# A nanobody interface with ribosome-binding factor A

The starting design was a nanobody (VHH) that placed all three complementarity-determining regions (CDRs) against helices and an adjoining loop of ribosome-binding factor A from *Nitrosococcus oceani*. All structures and substitution effects came from computation, with no experimental measurement.

Target: MSQEFSRARRVGELLQRELARLFQEELKDPRVKLVTVSHVRVSPDLRQAKAYVTFLGKEEDTQEQLAVLNKAAGFLQHGLSQRVELRVIPRLQFVYDDSIERGRRLSALIDKAVQKETDGESDNSTE

Starting nanobody: QVQLVESGGGLVQAGGSLRLSCAASGSTFSTLFAGWYRQAPGKERELVAAISPRLGLTYYADSVKGRFTISRDNAKNTVYLQMNSLKPEDTAVYYCAAGGIPLDYDYWGQGTQVTVSS

Computed backbone of the complex, before any changes:
Amino acid sequence: MSQEFSRARRVGELLQRELARLFQEELKDPRVKLVTVSHVRVSPDLRQAKAYVTFLGKEEDTQEQLAVLNKAAGFLQHGLSQRVELRVIPRLQFVYDDSIERGRRLSALIDKAVQKETDGESDNSTE
Amino acid sequence: QVQLVESGGGLVQAGGSLRLSCAASGSTFSTLFAGWYRQAPGKERELVAAISPRLGLTYYADSVKGRFTISRDNAKNTVYLQMNSLKPEDTAVYYCAAGGIPLDYDYWGQGTQVTVSS
Repeated sequence: MSQEFSRARRVGELLQRELARLFQEELKDPRVKLVTVSHVRVSPDLRQAKAYVTFLGKEEDTQEQLAVLNKAAGFLQHGLSQRVELRVIPRLQFVYDDSIERGRRLSALIDKAVQKETDGESDNSTE
Repeated sequence: QVQLVESGGGLVQAGGSLRLSCAASGSTFSTLFAGWYRQAPGKERELVAAISPRLGLTYYADSVKGRFTISRDNAKNTVYLQMNSLKPEDTAVYYCAAGGIPLDYDYWGQGTQVTVSS
């Protein structure tokens, strides 16, 4: 178990670095040039990889930008196989990194619960 | 704006070779992914090969691997397709394409006919 998690984590860190290089060197299109690869999670069997990305710019463009990246995923996966010494390159999918938004949402819910502690307890116990 | 003009097509015997060229206008071509597509009569247009703008990463359809080679010369704003060991099945109109995103191209040439006789 720990050996599998350790290997998957190391592959994820390698892929994150190589994807960042590919983006910096190759992707100059305005739709995706301000993309940051936050981290890459690789499945324990090393067959799937989720690349978490953030975008600088307008929030309403995020889904369009993500769709553009996922159209390119096959080329990028193949490009990674030409740059890294892995027997199998995981299948690549780009997803939005919403960790900052999730944290903001939780903070707001906590603030709301603190302000309104005069009613039922059950509303405060779940989150 | 980028304009793409293909050349080098023609008639060749099976087993022969051709080199297609795609000349691009515009200073931004060196930042674009480029590729070759082909369309045979009655078939849908299909990817043949693609190449990245700076690192030269390549991508080939299985049907042409080992026989075709894509390359580019950014100083001349040109992309090439070297086609060796040609088969009658390679007969098609070949299109040059380019764009800022791999496999999602905004600019297309008019096409050049390649005919491989048996």

Residues were numbered sequentially along each chain, without an antibody numbering scheme. The nanobody's CDR2 gathered around target Glu26, while its CDR3 reached target Asp29, Arg31, Val32 and Val68. Side chains from all three CDRs converged on target Phe75. Each round made substitutions in the parent sequence, meaning the best nanobody so far, and was judged against it.

## The CDR contacts around target Glu26 and Leu27

Round 1 introduced Leu55Asp/Thr58Asp/Gly100Asp. Leu55 had contacted target Glu26 and Arg83, the Thr58 backbone had hydrogen-bonded to target Gln82, and Gly100 had grazed target Leu27 and Asp29. Predicted affinity decreased sharply, and no reliable pose emerged. The acidic target residues may have repelled the added carboxylates.

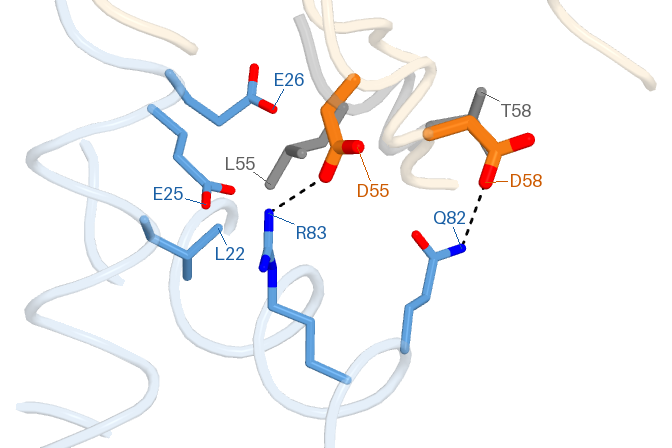
Leu55Asp/Thr58Asp near target Glu26, Gln82 and Arg83, with old side chains gray, new ones orange and target residues blue. Here and below, any dashes link polar atoms that lie close in one sampled model; the description keeps to bonds found in a majority of the models.

Round 2 tested Arg54Lys/Ile101Gln/Pro102Val. The Arg54 backbone had bonded to target Glu26, while Ile101 and Pro102 had covered a patch including target Leu27, Val32, Val68 and Phe75. The variant was a much poorer predicted binder and could not be placed with confidence. Polar glutamine perhaps suited this hydrophobic patch badly, and removing proline may have loosened CDR3.

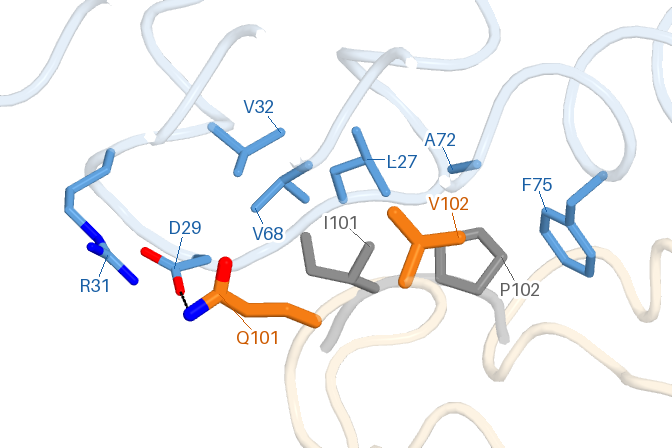
Ile101Gln/Pro102Val beside target Leu27, Val32, Val68 and Phe75.

Round 3 made Phe33Trp/Leu55Trp/Ile101Phe. Phe33 had touched target Glu26, Leu27 and Phe75; Leu55, target Glu26 and Arg83; and Ile101, target Asp29, Val32 and Val68. The modelled interface improved, and this variant became the parent sequence. Trp33 hydrogen-bonded to the target Glu26 backbone. Trp55 extended over target Arg21, Leu22 and Glu25, hydrogen-bonding to the last, and Phe101 additionally reached target Leu27 and Ala72. Nanobody Gly100 gained backbone bonds to target Lys28 and Asp29. The larger rings probably filled the surface better, although their individual contributions were not separated.

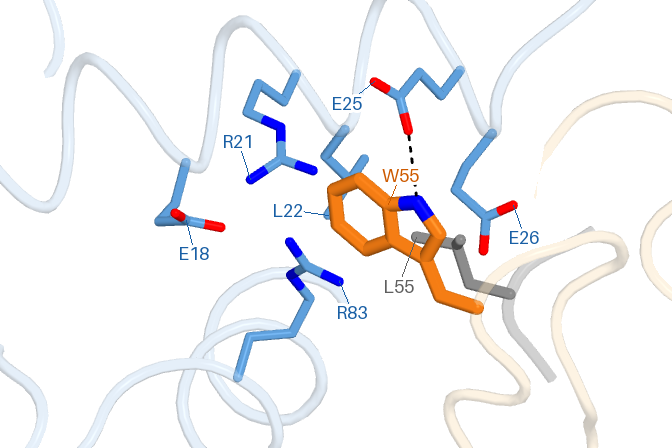
Leu55Trp among target Arg21, Leu22, Glu25, Glu26 and Arg83.

## CDR2 and its surroundings

Round 4 tried Arg54Tyr/Pro102Ile. Arg54 had hydrogen-bonded to target Glu25 and Glu26, and Pro102 had rested on target Phe75. Predicted affinity decreased. Tyr54 lay against target Glu26 and Lys28 without the Glu25 bond, and Ile102 still met Phe75. Packing lost elsewhere, on target Phe75, His78 and Gln82, suggested a less snug fit.

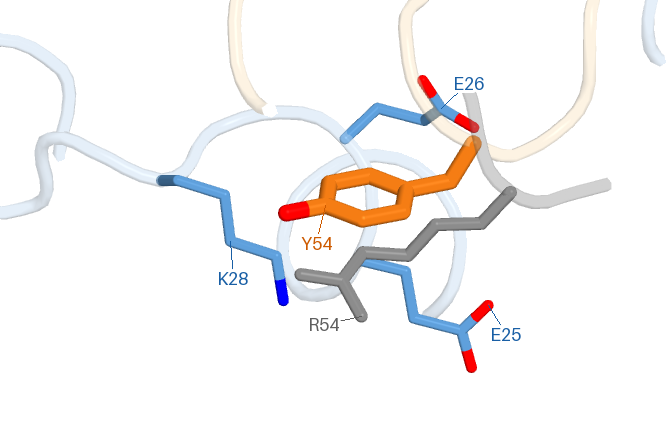
Arg54Tyr beside target Glu25, Glu26 and Lys28.

In round 5, Ser52Asp/Arg54Val replaced two hydrogen-bond partners of target Glu26. The modelled interface deteriorated greatly, leaving the pose uncertain. Aspartate at position 52 would plausibly have repelled the glutamate that serine had bonded.

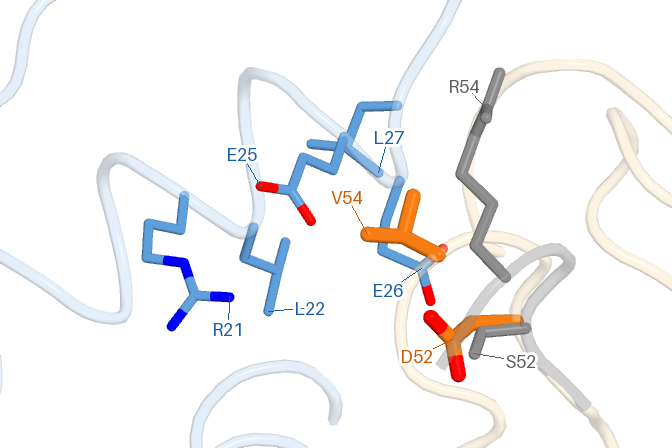
Ser52Asp/Arg54Val, overlaid on the parent's pose, near target Glu25 and Glu26.

Round 6 examined Leu57Trp/Asp104Thr. Leu57 had lain along target Gly79, Gln82 and Arg83, and Asp104 had formed a salt bridge with target Arg31. The result was a poorer predicted binder. Trp57 reached target Leu22 and Leu76 and bonded to the Gly79 backbone, but Thr104 only brushed Arg31. The added contacts apparently did not offset the lost ones.

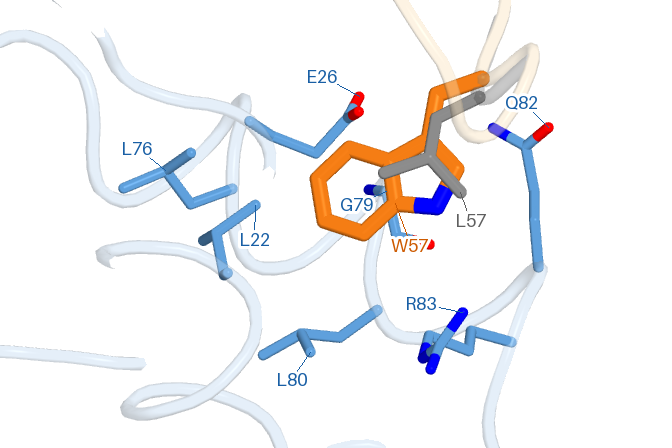
Leu57Trp among target Leu22, Leu76, Gly79 and Gln82.

Round 7 introduced Pro53Tyr/Gly56Leu, where proline had leaned on target Glu26 and glycine had scarcely reached it. Predicted affinity decreased steeply. Tyr53 gained contacts with target Glu25 and Lys28, Leu56 added none, and nanobody Leu57 left target Arg83. These changes hardly explained so large a decline; proline and glycine may have supported the CDR2 turn.

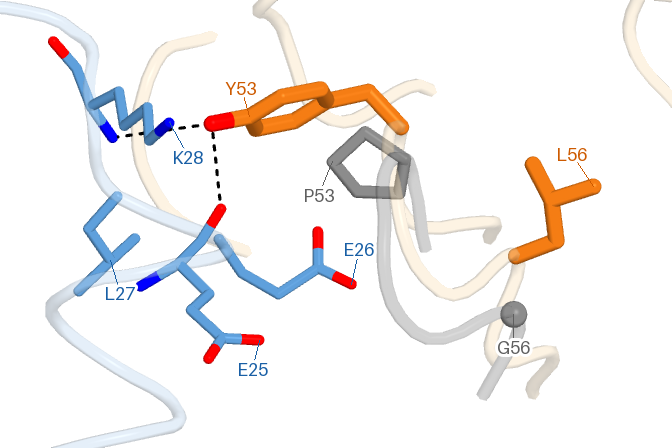
Pro53Tyr/Gly56Leu near target Glu25, Glu26 and Lys28.

Round 8 combined Thr31Arg/Ser52Gly/Trp55Leu. Thr31 had grazed target Lys28, Ser52 had bonded to target Glu26, and Trp55 had covered the surrounding helix surface. This was a far poorer predicted binder. Arg31 brought positive charge close to Lys28, Gly52 lacked the Glu26 bond, and Leu55 gave up target Leu22 and the bond to target Glu25. Any of these could have contributed.

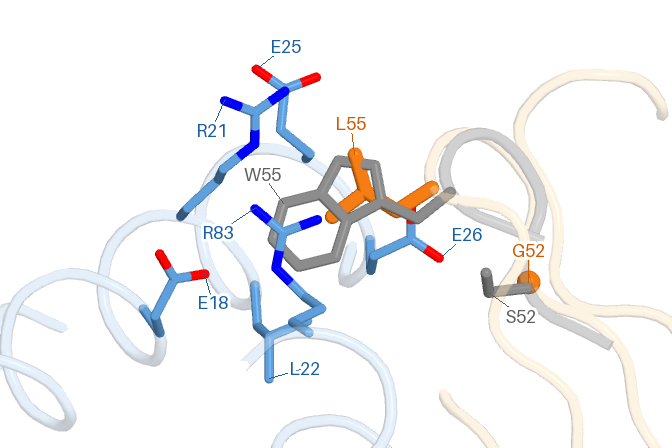
Ser52Gly/Trp55Leu beside target Arg21, Leu22, Glu25 and Glu26.

Round 9 applied Thr31Phe/Ala50Ser/Trp55Phe at positions facing target Lys28, Phe75 and Glu25, respectively. The modelled interface deteriorated severely, with no dependable pose. Phenylalanine lacked tryptophan's hydrogen-bond donor, and serine put a polar group beside Phe75, both possible causes.

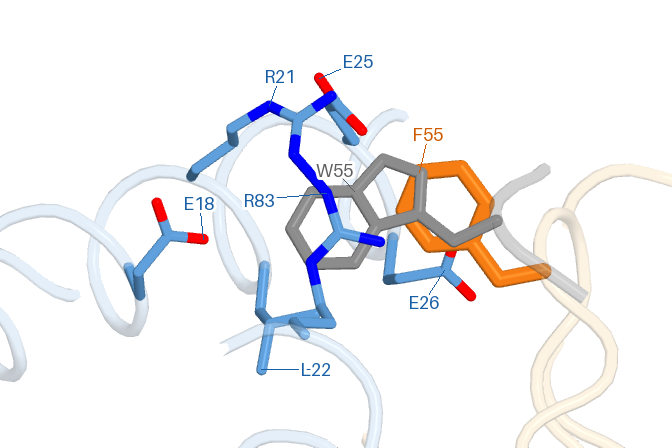
Trp55Phe near target Arg21, Glu25, Glu26 and Arg83.

Round 10 tested Ser52Gly/Arg54Ile/Leu57Gly. Ser52 and Arg54 had bonded to target Glu26, and Leu57 had met target Gly79, Gln82 and Arg83. Predicted affinity decreased greatly, and placement was unreliable. Two new glycines probably removed contacts and made CDR2 more flexible.

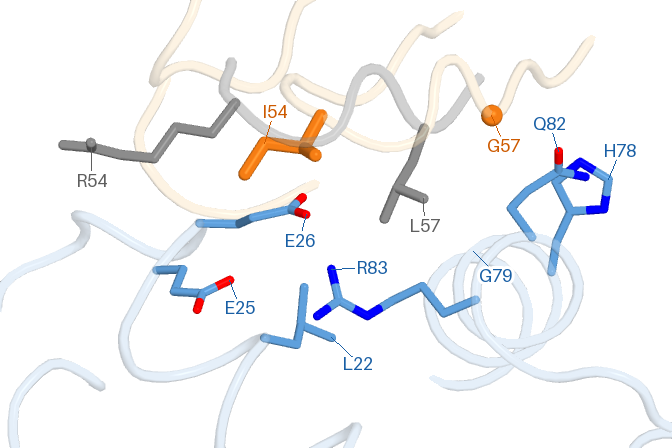
Arg54Ile/Leu57Gly near target Glu26, Gly79, Gln82 and Arg83.

## The target's Phe75 helix and Asp29 loop

Round 11 made Leu57Tyr/Gly100Asn. Leu57 had contacted target Gly79, Gln82 and Arg83, while Gly100 had bonded backbone to backbone with target Lys28 and Asp29. The variant was a much poorer predicted binder. Tyr57 no longer reached Arg83, and Asn100 touched the loop without those bonds. The bulkier residues may have shifted both CDRs.

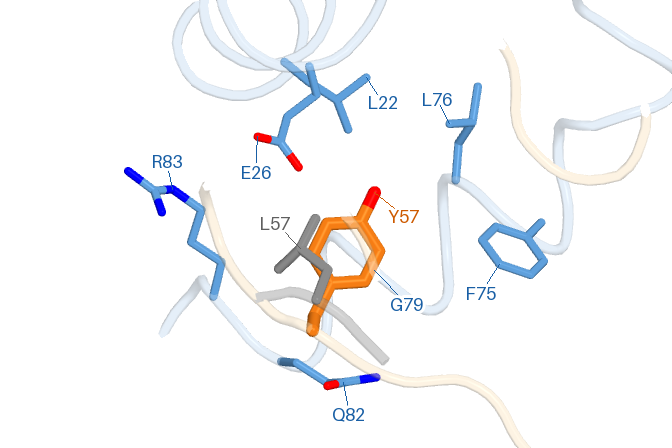
Leu57Tyr beside target Gly79, Gln82 and Arg83.

Round 12 tried Arg54Trp/Tyr59Trp/Gly100Asn. Arg54 had engaged target Glu25 and Glu26; Tyr59, target Phe75 and His78; and Gly100, the target loop. The modelled interface deteriorated. Both tryptophans kept their predecessors' partners, whereas Asn100 again lacked the backbone bonds and nanobody Leu103 left target Ala72. Asparagine was therefore a plausible cause, though never tested alone.

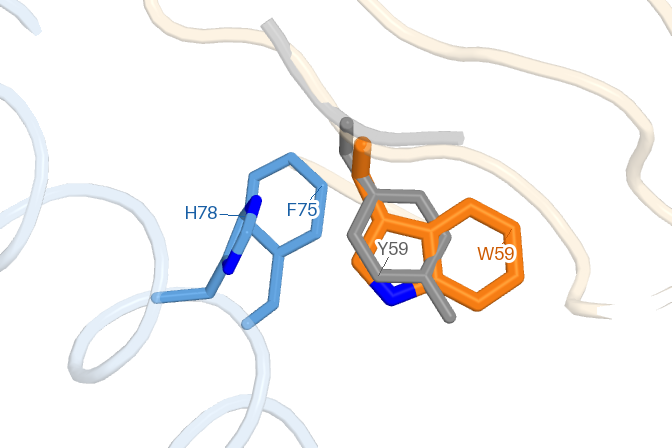
Tyr59Trp against target Phe75 and His78.

Round 13 introduced Trp33Tyr/Leu57Gly. Trp33 had bridged target Glu26, Leu27 and Phe75, and Leu57 had covered target Gly79, Gln82 and Arg83. Predicted affinity decreased sharply, and no pose was convincing. Tyrosine perhaps could not reproduce the indole's hydrogen bond, while glycine offered no side chain for packing.

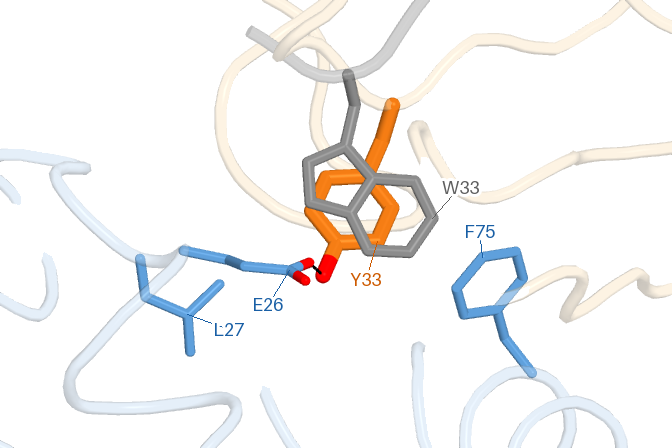
Trp33Tyr beside target Glu26, Leu27 and Phe75.

## CDR3 and the surface around target Val32 and Val68

In round 14, Ser52His/Gly100Tyr/Asp104Asn altered the partners of target Glu26, the Lys28–Asp29 backbone and Arg31, respectively. The modelled interface deteriorated greatly, and its geometry was uncertain. Rings may have crowded two small sites, and neutral asparagine could not preserve the salt bridge.

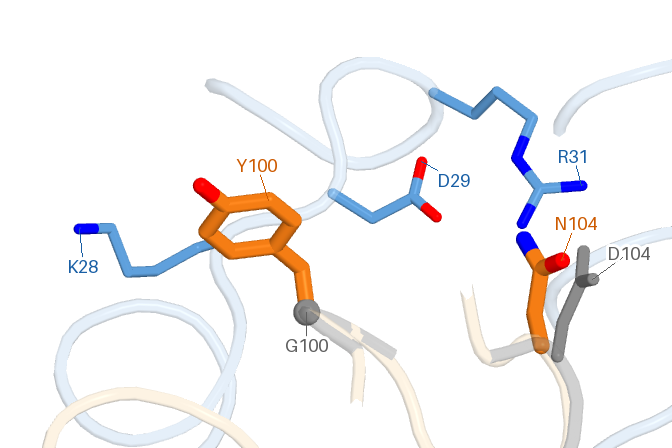
Gly100Tyr/Asp104Asn, overlaid on the parent's pose, near target Lys28, Asp29 and Arg31.

Round 15 examined Trp55Val/Leu103Trp. Trp55 had spanned target Arg21, Leu22, Glu25, Glu26 and Arg83, and Leu103 had sat on target Ala72 and Phe75. A far poorer predicted binder resulted, with no trustworthy placement. Valine was probably too small for its site, and tryptophan possibly too large for the other.

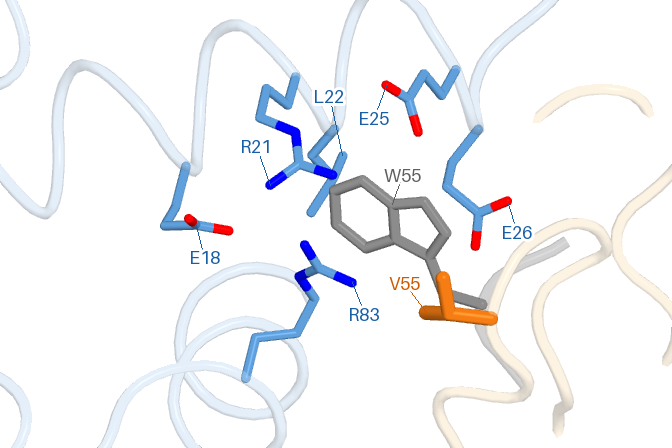
Trp55Val, overlaid on the parent's pose, near target Arg21, Glu25 and Arg83.

Round 16 combined Ser52Glu/Tyr59Trp/Phe101Ile. Ser52 had bonded to target Glu26, Tyr59 had met target Phe75 and His78, and Phe101 had covered the patch around target Val32. Predicted affinity decreased steeply, and the pose was unresolved. Repulsion from Glu26 and reduced CDR3 packing were plausible reasons.

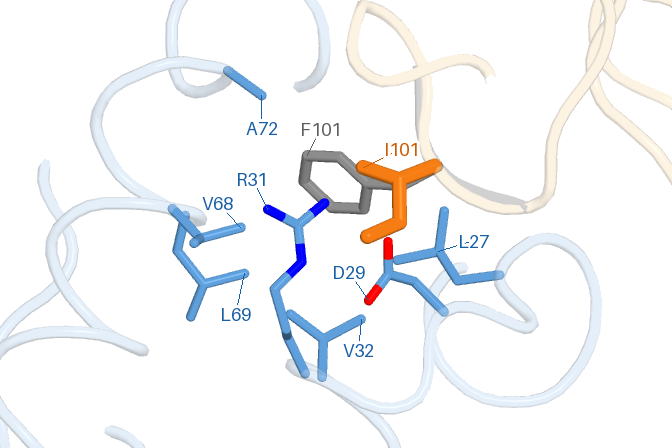
Phe101Ile, overlaid on the parent's pose, among target Leu27, Val32, Val68 and Ala72.

Round 17 tested Gly100Pro/Phe101Tyr. Gly100 had bonded to the target loop's backbone, and Phe101 had touched target Leu27, Asp29, Val32, Val68 and Ala72. Predicted affinity increased, and both substitutions entered the parent sequence. Pro100 rested against target Asp29 and Arg31. Tyr101 kept Val32 and Val68 and hydrogen-bonded to target Gln65 and the Lys33 backbone. These contacts, perhaps with a stiffer CDR3, apparently outweighed losing the nanobody's Gly100 bonds and Asp104 salt bridge.

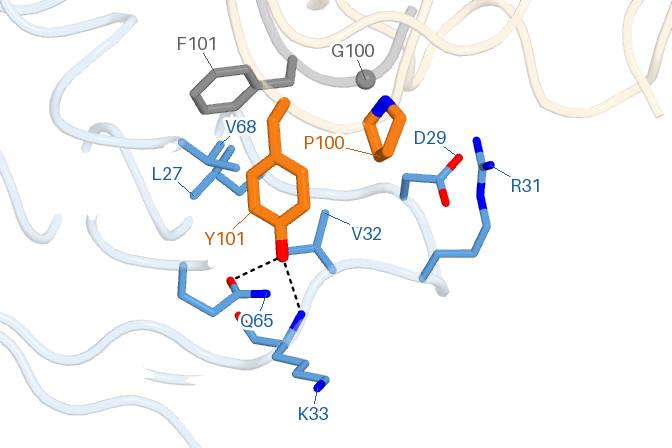
Gly100Pro/Phe101Tyr among target Asp29, Arg31, Lys33, Gln65 and Val68.

Round 18 made Tyr59Asp/Tyr101Trp. Tyr59 had contacted target Gly74, Phe75 and His78, and Tyr101 had bonded to target Lys33 and Gln65. Predicted affinity was essentially unchanged, and the parent sequence was retained. Asp59 kept Phe75 and His78. Trp101 lost both bonds but additionally reached target Leu27, Val35 and Leu69, so wider packing may have compensated.

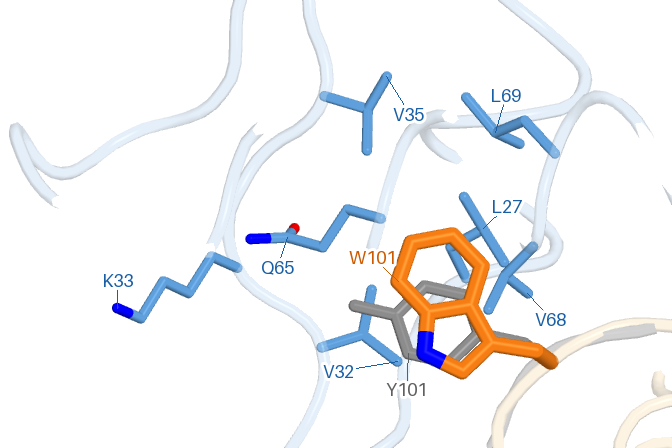
Tyr101Trp among target Leu27, Val32, Val35, Gln65 and Leu69.

## The interface as a whole

The best design carried Phe33Trp/Leu55Trp/Gly100Pro/Ile101Tyr. It was a far better predicted binder than the starting nanobody, with a confidently modelled interface.

Best nanobody: QVQLVESGGGLVQAGGSLRLSCAASGSTFSTLWAGWYRQAPGKERELVAAISPRWGLTYYADSVKGRFTISRDNAKNTVYLQMNSLKPEDTAVYYCAAGPYPLDYDYWGQGTQVTVSS

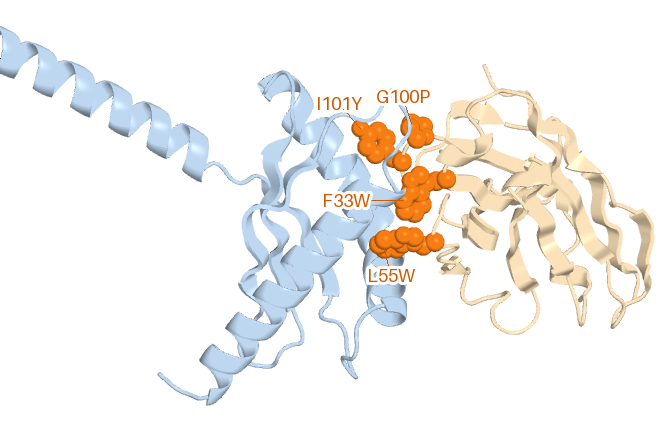
The whole complex, with the target pale blue, the nanobody pale orange and side chains differing from the start as orange spheres.

Because substitutions were always made together, preferences at single positions remained inferences. The predictions favored large aromatics that could also donate hydrogen bonds: Trp33 at the target Glu26 backbone, Trp55 beside target Glu25, and Tyr101 on target Val32 and Val68, where tryptophan also appeared acceptable. They favored a small hydroxyl at nanobody position 52 for target Glu26, leucine at 57, and proline or glycine at 100. Nanobody Ala50, Pro102 and Leu103 supplied nonpolar cover for target Phe75, and nanobody Asp106 paired with target Arg31.

The predictions disfavored variants with acidic side chains facing target Glu26, smaller residues in place of either tryptophan, or glycine or aromatics at nanobody position 57. They also favored leaving Pro53, Arg54 and Gly56 of the CDR2 turn intact, even where replacements added contacts.